A minibinder against the plasmid mobilization protein MobC

The surface considered here asks a binder to solve two problems at once. One part is a strand whose backbone can pair with another chain, bordered by charged side chains. The other is a broad, mostly greasy surface built from helices, where a binder must bury hydrophobic side chains without leaving polar groups stranded. The target is MobC, a protein of the relaxosome, the complex that prepares a plasmid for transfer between bacteria. Every structure and every outcome described below is computed, and none has been measured.

Target sequence, MobC: MSTERHRNKSVQKKIRFTPDEWNRVEAMLTEVRGYRPMTWNEFASRSVLGKRIVRVVLPFDPKKVTREINKLGVNVNQIAARVNAQDYATLAEVEETQRLLSQVQEQLHDCWQLMKRDDR
Starting binder sequence: DPFAPFRIPGADFTVIALGPDGDPGTVIVENNDPDAEKAVMRAALEVMLAQLDEVIDNVARNRRFSPETKRRLIRQIREIQADLRRRLAEL

Modelled complex:
């Protein structure tokens, strides 16, 4: 609908805050802006719709773990695609696959056990 | 899209950012779930389990791995998954 395209949010309302209320709101918005761009309009509309923005800290870095699993998958696929695909992978190729797998295991195992015990 | 692994259908939260490399483990979520920490943890574990299933498939179909190498690699991957499932059950 072309009329709706020029403003994804076509209804506007004014909101007033006391200085103390604004300081609290500004602190919340500033924290989120440390992680990604966010306009006041985007933040306010989400907040009014009951969506809380929460910081969660996992016992492992999900970016790093996801990257390591992907590297393992890429390695397996590259081995399958190499010249002379009828020959088995070399010892060095298998050892690299094993190394990548061990890295994933190490990142997950010890951190999970320590964090679980500390959360009691 | 770096957030794609964390878009779980039916979840009561949406990942809107991940922490930078200097702030590891941080996930910024928009949620309606009063226990967001458990929900995000569950989603992360389920994503990793699914990614590891895909790796198992790729190993199993890789004609360049001997049957012995396939069994050894898949066994090790399943050991990681068993640990992840144990953690998931403890939530």
């Amino acid at each position: 609908m072309s009329t709706e395209r020029h403003r994804n949010k076509s209804v506007q309302k004014k909101i007033r805050f006391t200085p103390d209320e604004w300081n609290r709101v500004e602190a919340m918005l500033t924290e989120v802006r440390g992680y990604r761009p966010m306009t006041w309009n985007e933040f306010a509309s989400r907040s009014v719709l009951g969506k809380r923005i929460v910081r969660v800290v996992l016992p492992f870095d999900p970016k790093k773990v996801t990257r390591e699993i992907n590297k393992l998958g890429v390695n397996v696929n590259q081995i399958a695609a190499r010249v002379n695909a009828q020959d088995y992978a070399t010892l060095a190729e298998v050892e690299e696959t094993q190394r990548l797998l061990s890295q994933v295991q190490e990142q997950l195992h010890d951190c999970w056990q320590l964090m679980k015990r500390d959360d009691r | 899209d770096p957030f794609a692994p964390f878009r779980i259908p039916g979840a009561d939260f949406t990942v809107i950012a991940l922490g930078p490399d200097g702030d590891p483990g941080t996930v910024i979520v928009e949620n309606n779930d009063p226990d967001a920490e458990k929900a995000v943890m569950r989603a992360a574990l389920e994503v990793m389990l699914a990614q590891l299933d895909e790796v198992i498939d790729n190993v199993a179909r890789n004609r360049r791995f001997s049957p012995e190498t396939k069994r050894r690699l898949i066994r090790q991957i399943r050991e990681i998954q068993a640990d992840l499932r144990r953690r998931l059950a403890e939530l």

On the target, the strand segment R52 to L58 offers backbone pairing, with R52 and R55 adding positive charge. The helical surface presents V65, I69, L72 and V76, then V94, T97, L101, L108 and W112. The binder, a 91-residue minibinder, meets the strand with a long N-terminal loop region and the helices with two helices of its own. In the starting model, binder V27 and V29 pair with the target strand through their backbones, M48 sits midway along the first binder helix against F60, V65 and I69, and F65 fills a pocket between V76, I79, A89 and V94. Each variant below is compared with the parent, the best design so far.

The first variant carries V29L/F65S. It underperforms the parent in silico by a wide margin, and the starting design stays the parent. In the parent, V29 pairs with and rests against target V54, while F65 fills its greasy pocket. The model finds no placement of this variant that it trusts, so there are no new contacts to interpret. Serine is small and polar, which probably suits that pocket poorly, but the two mutations are not separated here.

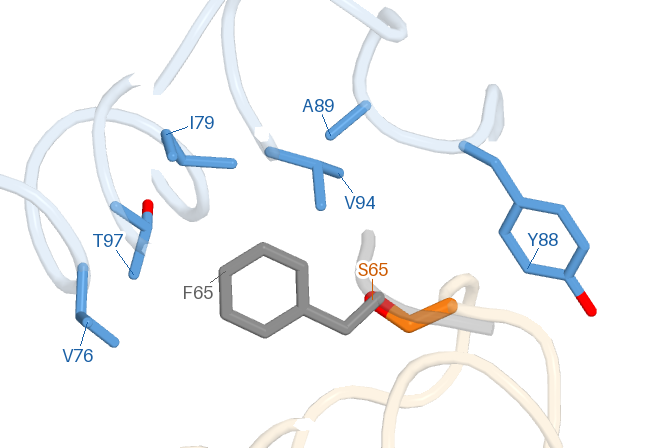
Close-up of F65S laid onto the parent's pose, with the old side chain gray, the new one orange and target residues V76, I79, Y88, A89, V94 and T97 blue. The close-ups each come from a single predicted structure, whose polar contacts are dashed; the text goes by what most predictions agree on, which may be fewer bonds.

Next comes D23I, in the binder's loop region. The prediction is essentially unchanged, and the parent is kept. D23 hydrogen-bonds to target Y35 and forms a salt bridge with R55; isoleucine can do neither, and instead rests against C111. The new hydrophobic contact may roughly offset the lost polar ones.

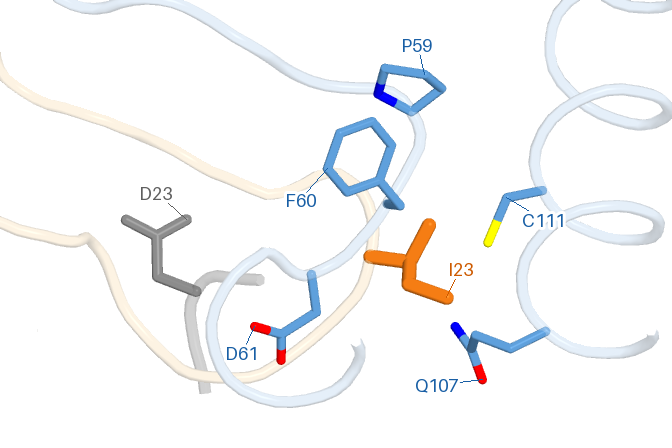
Close-up of D23I, with the old binder laid onto the new pose and target residues P59, F60, D61, Q107 and C111.

A44K/I80F places one mutation on each binder helix. A large predicted loss follows, and the parent is retained. K44 still touches target F60 and adds P62, while F80 gives up L101 for V104 and L108, keeping Q105. Elsewhere, L52 loses I69, F65 loses V76, and the backbone of D33 loses its hydrogen bond to R52. A charged lysine in a greasy setting may be costly, but the pair cannot be untangled, and these contacts do not fully explain so large a drop.

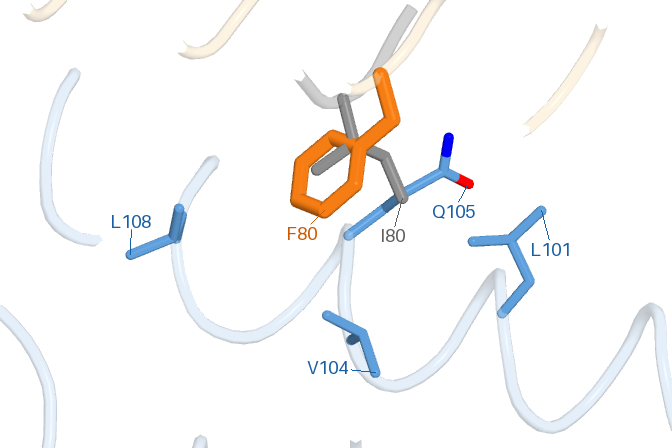
Close-up of I80F with target residues L101, V104, Q105 and L108.

V27F/R87W changes the strand-pairing loop and the far end of the second helix. This variant outperforms the parent in silico by a plain margin and becomes the new parent. F27 keeps its backbone pairing with target V56 and its contact with L58, and reaches P62 as well. W87 keeps W112 and adds L108 and H109. Larger aromatic side chains probably cover more of this greasy surface, though the gain belongs to the pair, not to either mutation alone.

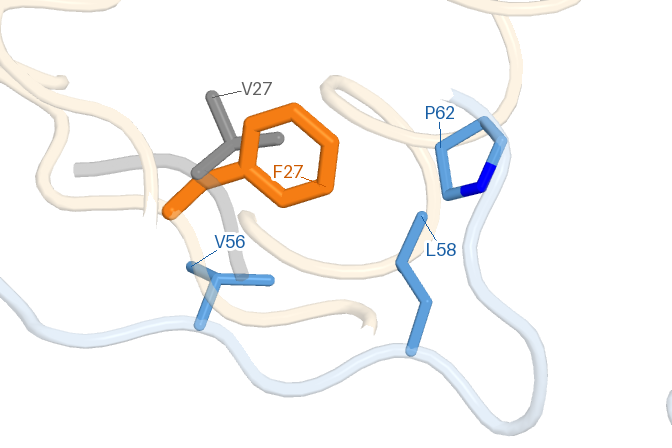
Close-up of V27F with target residues V56, L58 and P62.

E37R reverses a charge near the start of the first helix. No clear predicted change results, and the parent stands. E37 only rests against target V56. R37 keeps that contact, reaches M115, hydrogen-bonds to the backbone of V57 and pairs its charge with D118. The modelled binder also shifts, however, and the backbone pairing of G25 with L58 and of F27 with V56 disappears. Those losses may cancel the local gains.

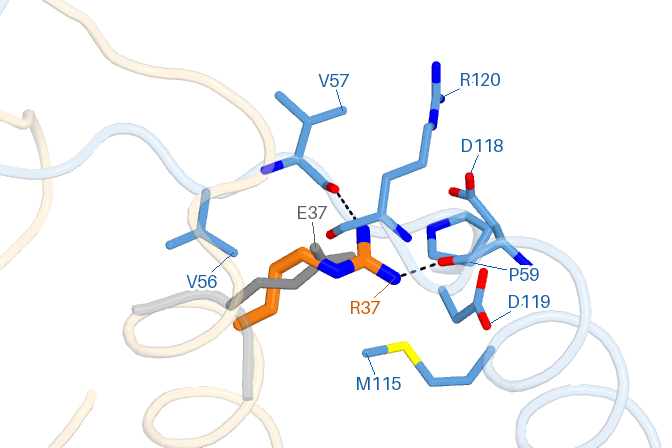
Close-up of E37R with target residues V56, V57, P59, M115, D118, D119 and R120.

F27N/F65N puts asparagine at two aromatic positions. Its predicted loss is large, so the parent remains in place. F27 had paired with V56 and covered L58 and P62; N27 has no lasting contact with the target. F65 had filled the pocket around V76, I79, A89 and V94; N65 meets only Y88. The binder also lands in a different arrangement. Polar asparagine is likely a poor replacement for a buried aromatic ring, but how the loss divides between the two sites is unknown.

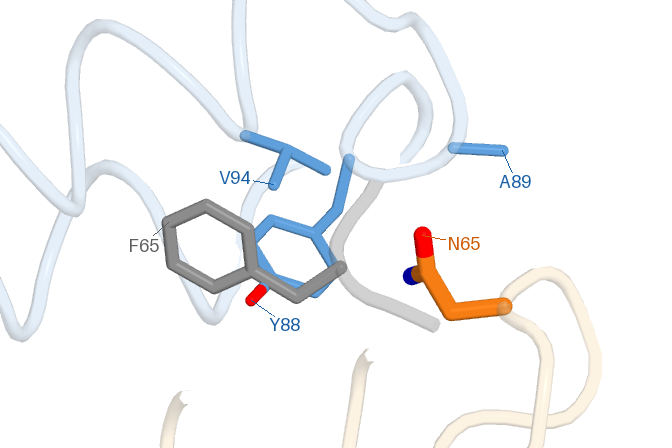
Close-up of F65N, with the old binder laid onto the new pose and target residues Y88, A89 and V94.

T26Y/Q51M joins a loop mutation to one in the first helix. In silico it matches the parent, which is carried forward unchanged. Y26 still rests against target Y35 but no longer meets R55. M51 loses the hydrogen bond that Q51 makes to the backbone of T66, yet keeps T66 and I69 and adds N70. Methionine's greasy contacts may make up for the missing hydrogen bond; the combined result cannot settle that.

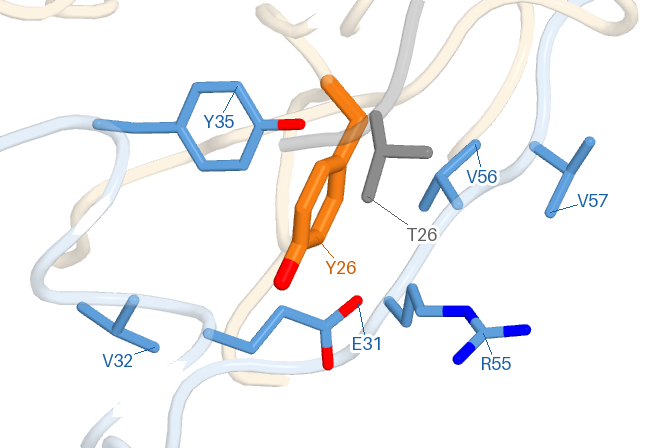
Close-up of T26Y with target residues E31, V32, Y35, R55, V56 and V57.

With R63P, the mutation falls in the loop between the binder's helices. The prediction hardly moves, and the parent is kept. R63 only grazes target Y88, and P63 does the same. A side chain with so little contact probably has little to lose, whatever its charge.

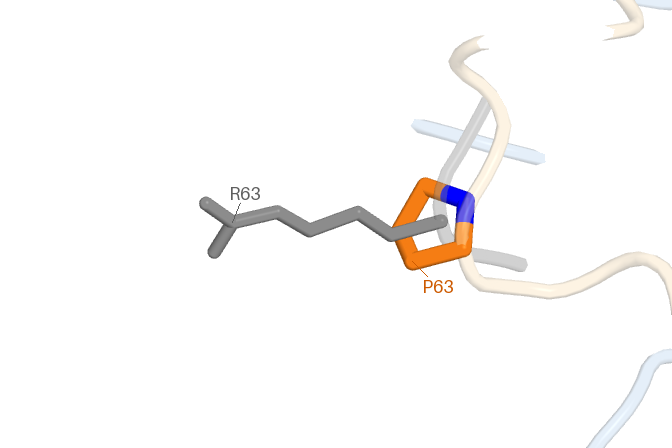
Close-up of R63P, where no target residue is close enough to be drawn.

V29Y enlarges a side chain in the strand-pairing loop. The variant scores level with the parent, which stays. V29 pairs with the backbone of target V54. Y29 gives that up, settling among M28, F43 and I53 with a hydrogen bond to S47. As the binder shifts, F27 and G25 lose their backbone pairing, while D12 gains both backbone pairing and a salt bridge with R52. One set of strand contacts appears to stand in for another.

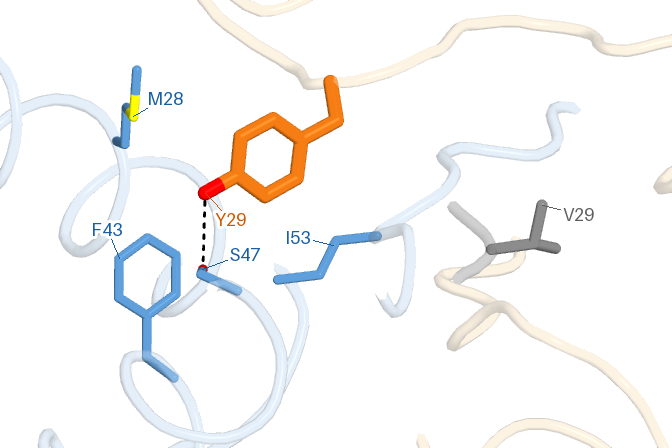
Close-up of V29Y, with the old binder laid onto the new pose and target residues M28, F43, S47 and I53.

L18I/E37Q pairs a subtle reshaping with the removal of a charge. Its predicted standing is about the same, and the parent is unchanged. I18 rests against target K63 just as L18 does. Q37 keeps V56 and gains a hydrogen bond to the backbone of V57. Elsewhere, P20 picks up Y35 while I16 loses I53. The changes are small on both sides of the ledger, which fits a level result.

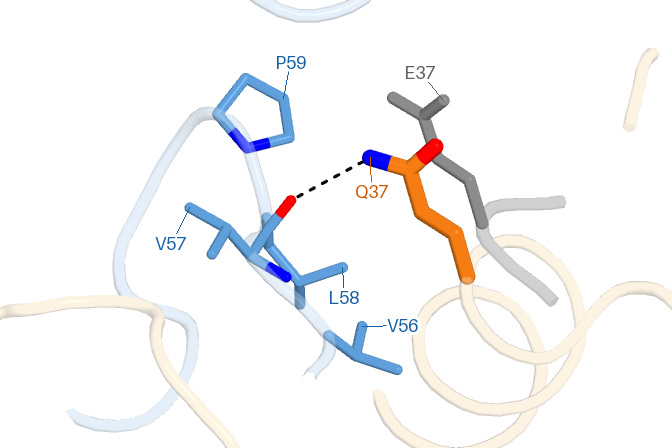
Close-up of E37Q with target residues V56, V57, L58 and P59.

M41F/N58I alters two positions on the first helix. No real difference from the parent is predicted, and the parent holds. F41 keeps target F60 and M115, exchanging L58 for W112. I58 gives up the hydrogen bond between N58 and N77 and rests against V76 instead. Both mutations trade one reasonable contact for another, so the combined effect may simply balance.

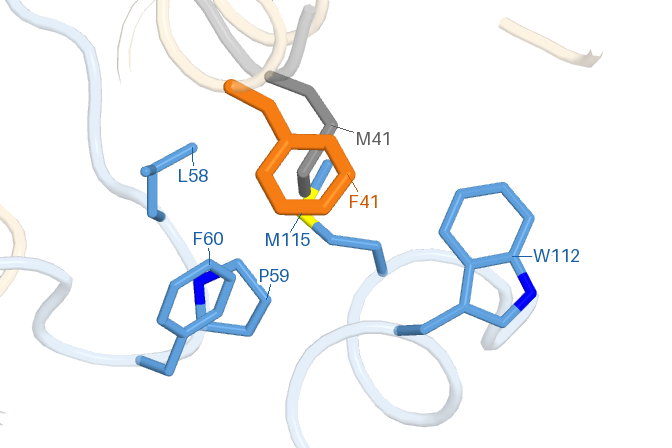
Close-up of M41F with target residues L58, P59, F60, W112 and M115.

Q51E changes an amide to a negative charge with almost no change in size. It performs on a par with the parent in silico, and the parent stays. Q51 hydrogen-bonds to the backbone of target T66 and rests against T66 and I69; E51 keeps only the contact with T66. New contacts from F3 to K63 and P20 to Y35 may compensate, as may a hydrogen bond from the backbone of D33 to R52.

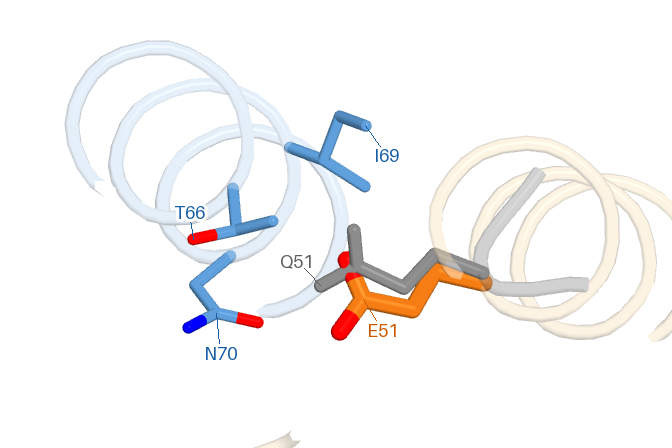
Close-up of Q51E with target residues T66, I69 and N70.

P24I places a larger greasy side chain in the binder's loop region. The computed result is about level, and the parent is retained. P24 touches only target D61, whereas I24 also reaches L58 and P62. The added contact brings no visible benefit, and the contacts do not say why.

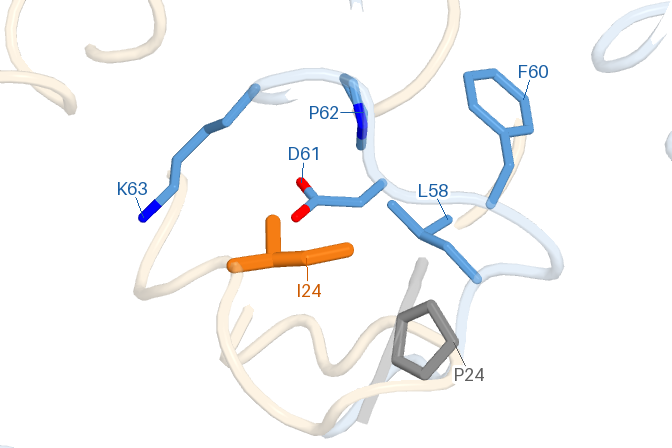
Close-up of P24I, with the old binder laid onto the new pose and target residues L58, F60, D61, P62 and K63.

F65L tests the pocket position on its own, with a side chain that is still hydrophobic. The variant underperforms the parent in silico by a plain margin, and the parent remains. Where F65 sits firmly against target V76, I79, A89 and V94, L65 makes only light contact with I79, Y88, A89 and V94. Leucine is greasy but lacks the aromatic ring, so it probably fills the pocket less well.

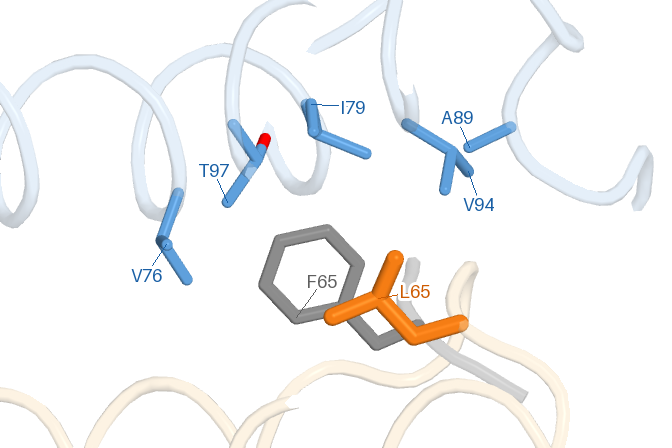
Close-up of F65L with target residues V76, I79, A89, V94 and T97.

M48W enlarges a side chain in the middle of the first helix. A plain predicted gain makes this variant the new parent. M48 rests against target P62, V65, T66 and I69. W48 keeps P62, V65 and I69, adds F60 and L108, and hydrogen-bonds to T66. The binder shifts as well: F13 now meets R52 and V54, while G25 loses its backbone pairing with L58. Tryptophan's large aromatic surface probably suits this greasy patch, and its one polar group finds a partner.

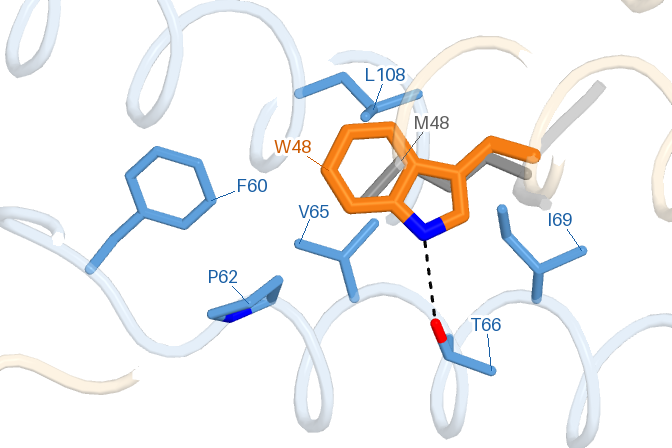
Close-up of M48W with target residues F60, P62, V65, T66, I69 and L108.

E30Q removes a negative charge beside the target strand. The predicted outcome is flat, and the parent goes forward. E30 forms a salt bridge with target R52; Q30 merely brushes R52 and I53. Nearby, I28 gains I53 while F27 and V29 lose it. The salt bridge may contribute little overall, perhaps because D12 and D33 also place negative charge near R52 in the parent.

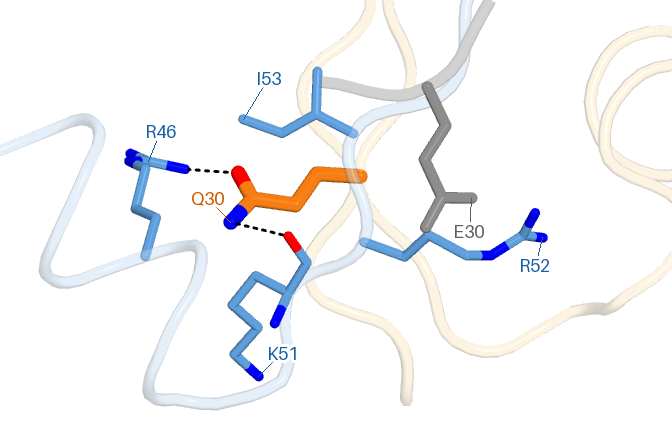
Close-up of E30Q, with the old binder laid onto the new pose and target residues R46, K51, R52 and I53.

L18A/W87R trims a loop side chain and puts arginine back at position 87. It comes out even with the parent, which is kept. L18 pairs through its backbone with target V56 and L58; A18 only grazes Y35. R87 retains W112 but loses L108 and H109. The binder shifts, F13 and T14 lose contacts with the strand, and A17 picks up Y35 and R36. The contacts lost outweigh those gained, so they do not explain the level result.

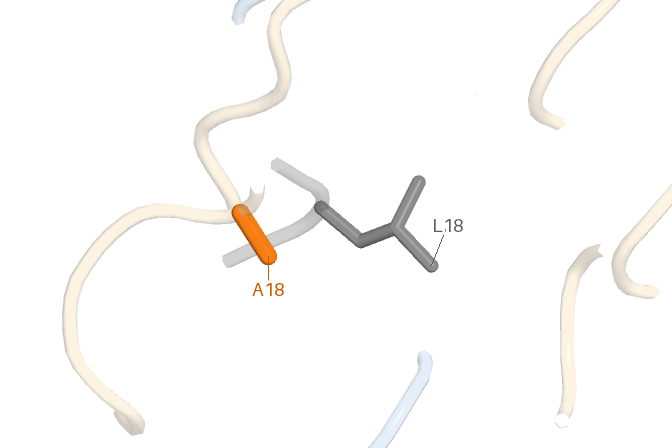
Close-up of L18A, with the old binder laid onto the new pose, where no target residue is close enough to be drawn.

W48L returns to the middle of the first helix with a smaller hydrophobic side chain. The predicted loss is large, and the parent survives. W48 spans target F60, P62, V65, I69 and L108 and hydrogen-bonds to T66; L48 rests against V65 alone. The binder shifts, and F13 and T14 lose contacts with the strand. Leucine is probably too small to cover this patch.

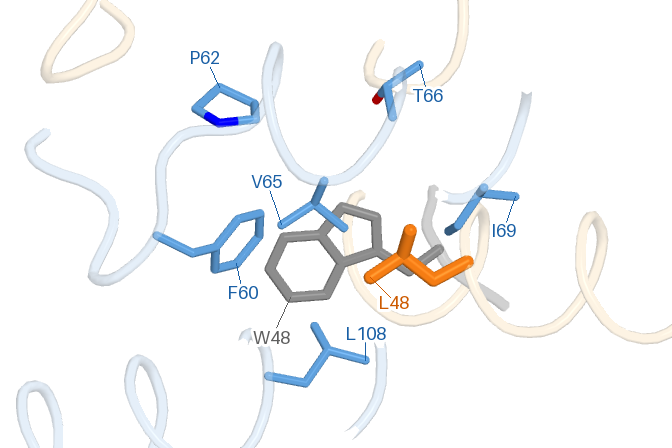
Close-up of W48L with target residues F60, P62, V65, T66, I69 and L108.

The best design overall is therefore the M48W variant, which differs from the start by V27F/M48W/R87W and has a large predicted advantage over it.

Final binder sequence: DPFAPFRIPGADFTVIALGPDGDPGTFIVENNDPDAEKAVMRAALEVWLAQLDEVIDNVARNRRFSPETKRRLIRQIREIQADLRRWLAEL

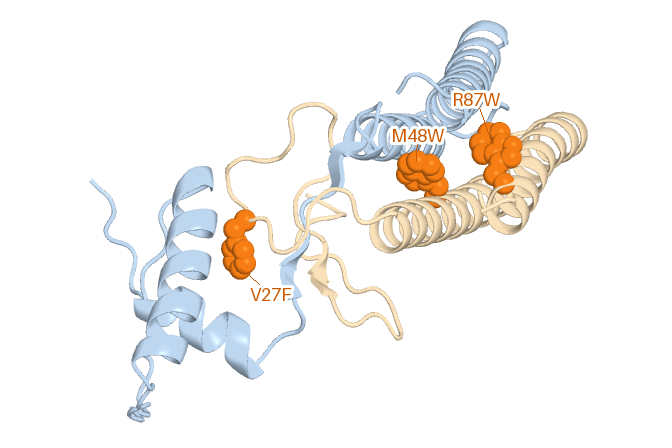
The whole final complex, with the target pale blue, the binder pale orange and the side chains that differ from the start shown as orange spheres.

What this target wants, as far as the predictions favor anything, is a firm greasy core with a more forgiving rim. Position 48 of the binder carries the clearest lesson. It needs a large aromatic side chain that can cover F60, P62, V65, I69 and L108, and tryptophan is favored over both methionine and, by far, leucine. Position 65 needs phenylalanine for the pocket around V76, I79, A89 and V94: leucine alone is predicted to be worse, and serine and asparagine appear only in pairs that fare far worse.

Positions 27 and 87 call for more caution. F27 and W87 arrive together with a gain. Asparagine at 27 appears only beside F65N, in a variant with a large loss, so a hydrophobic side chain there is the safer choice. Arginine at 87, tried with L18A, costs nothing visible, so the value of W87 remains unsettled.

The loop region should keep some backbone pairing with the target strand, although the models shift which residues provide it. Single changes at positions 23, 24, 29, 30, 37, 51 and 63 leave the prediction about level, even where a salt bridge or hydrogen bond is lost. These are places to adjust other properties, not obvious sources of stronger predicted binding. The main things to avoid are small or polar side chains at the greasy core positions 48 and 65. The pairing of A44K with I80F is also best avoided, though which of the two does the harm remains open.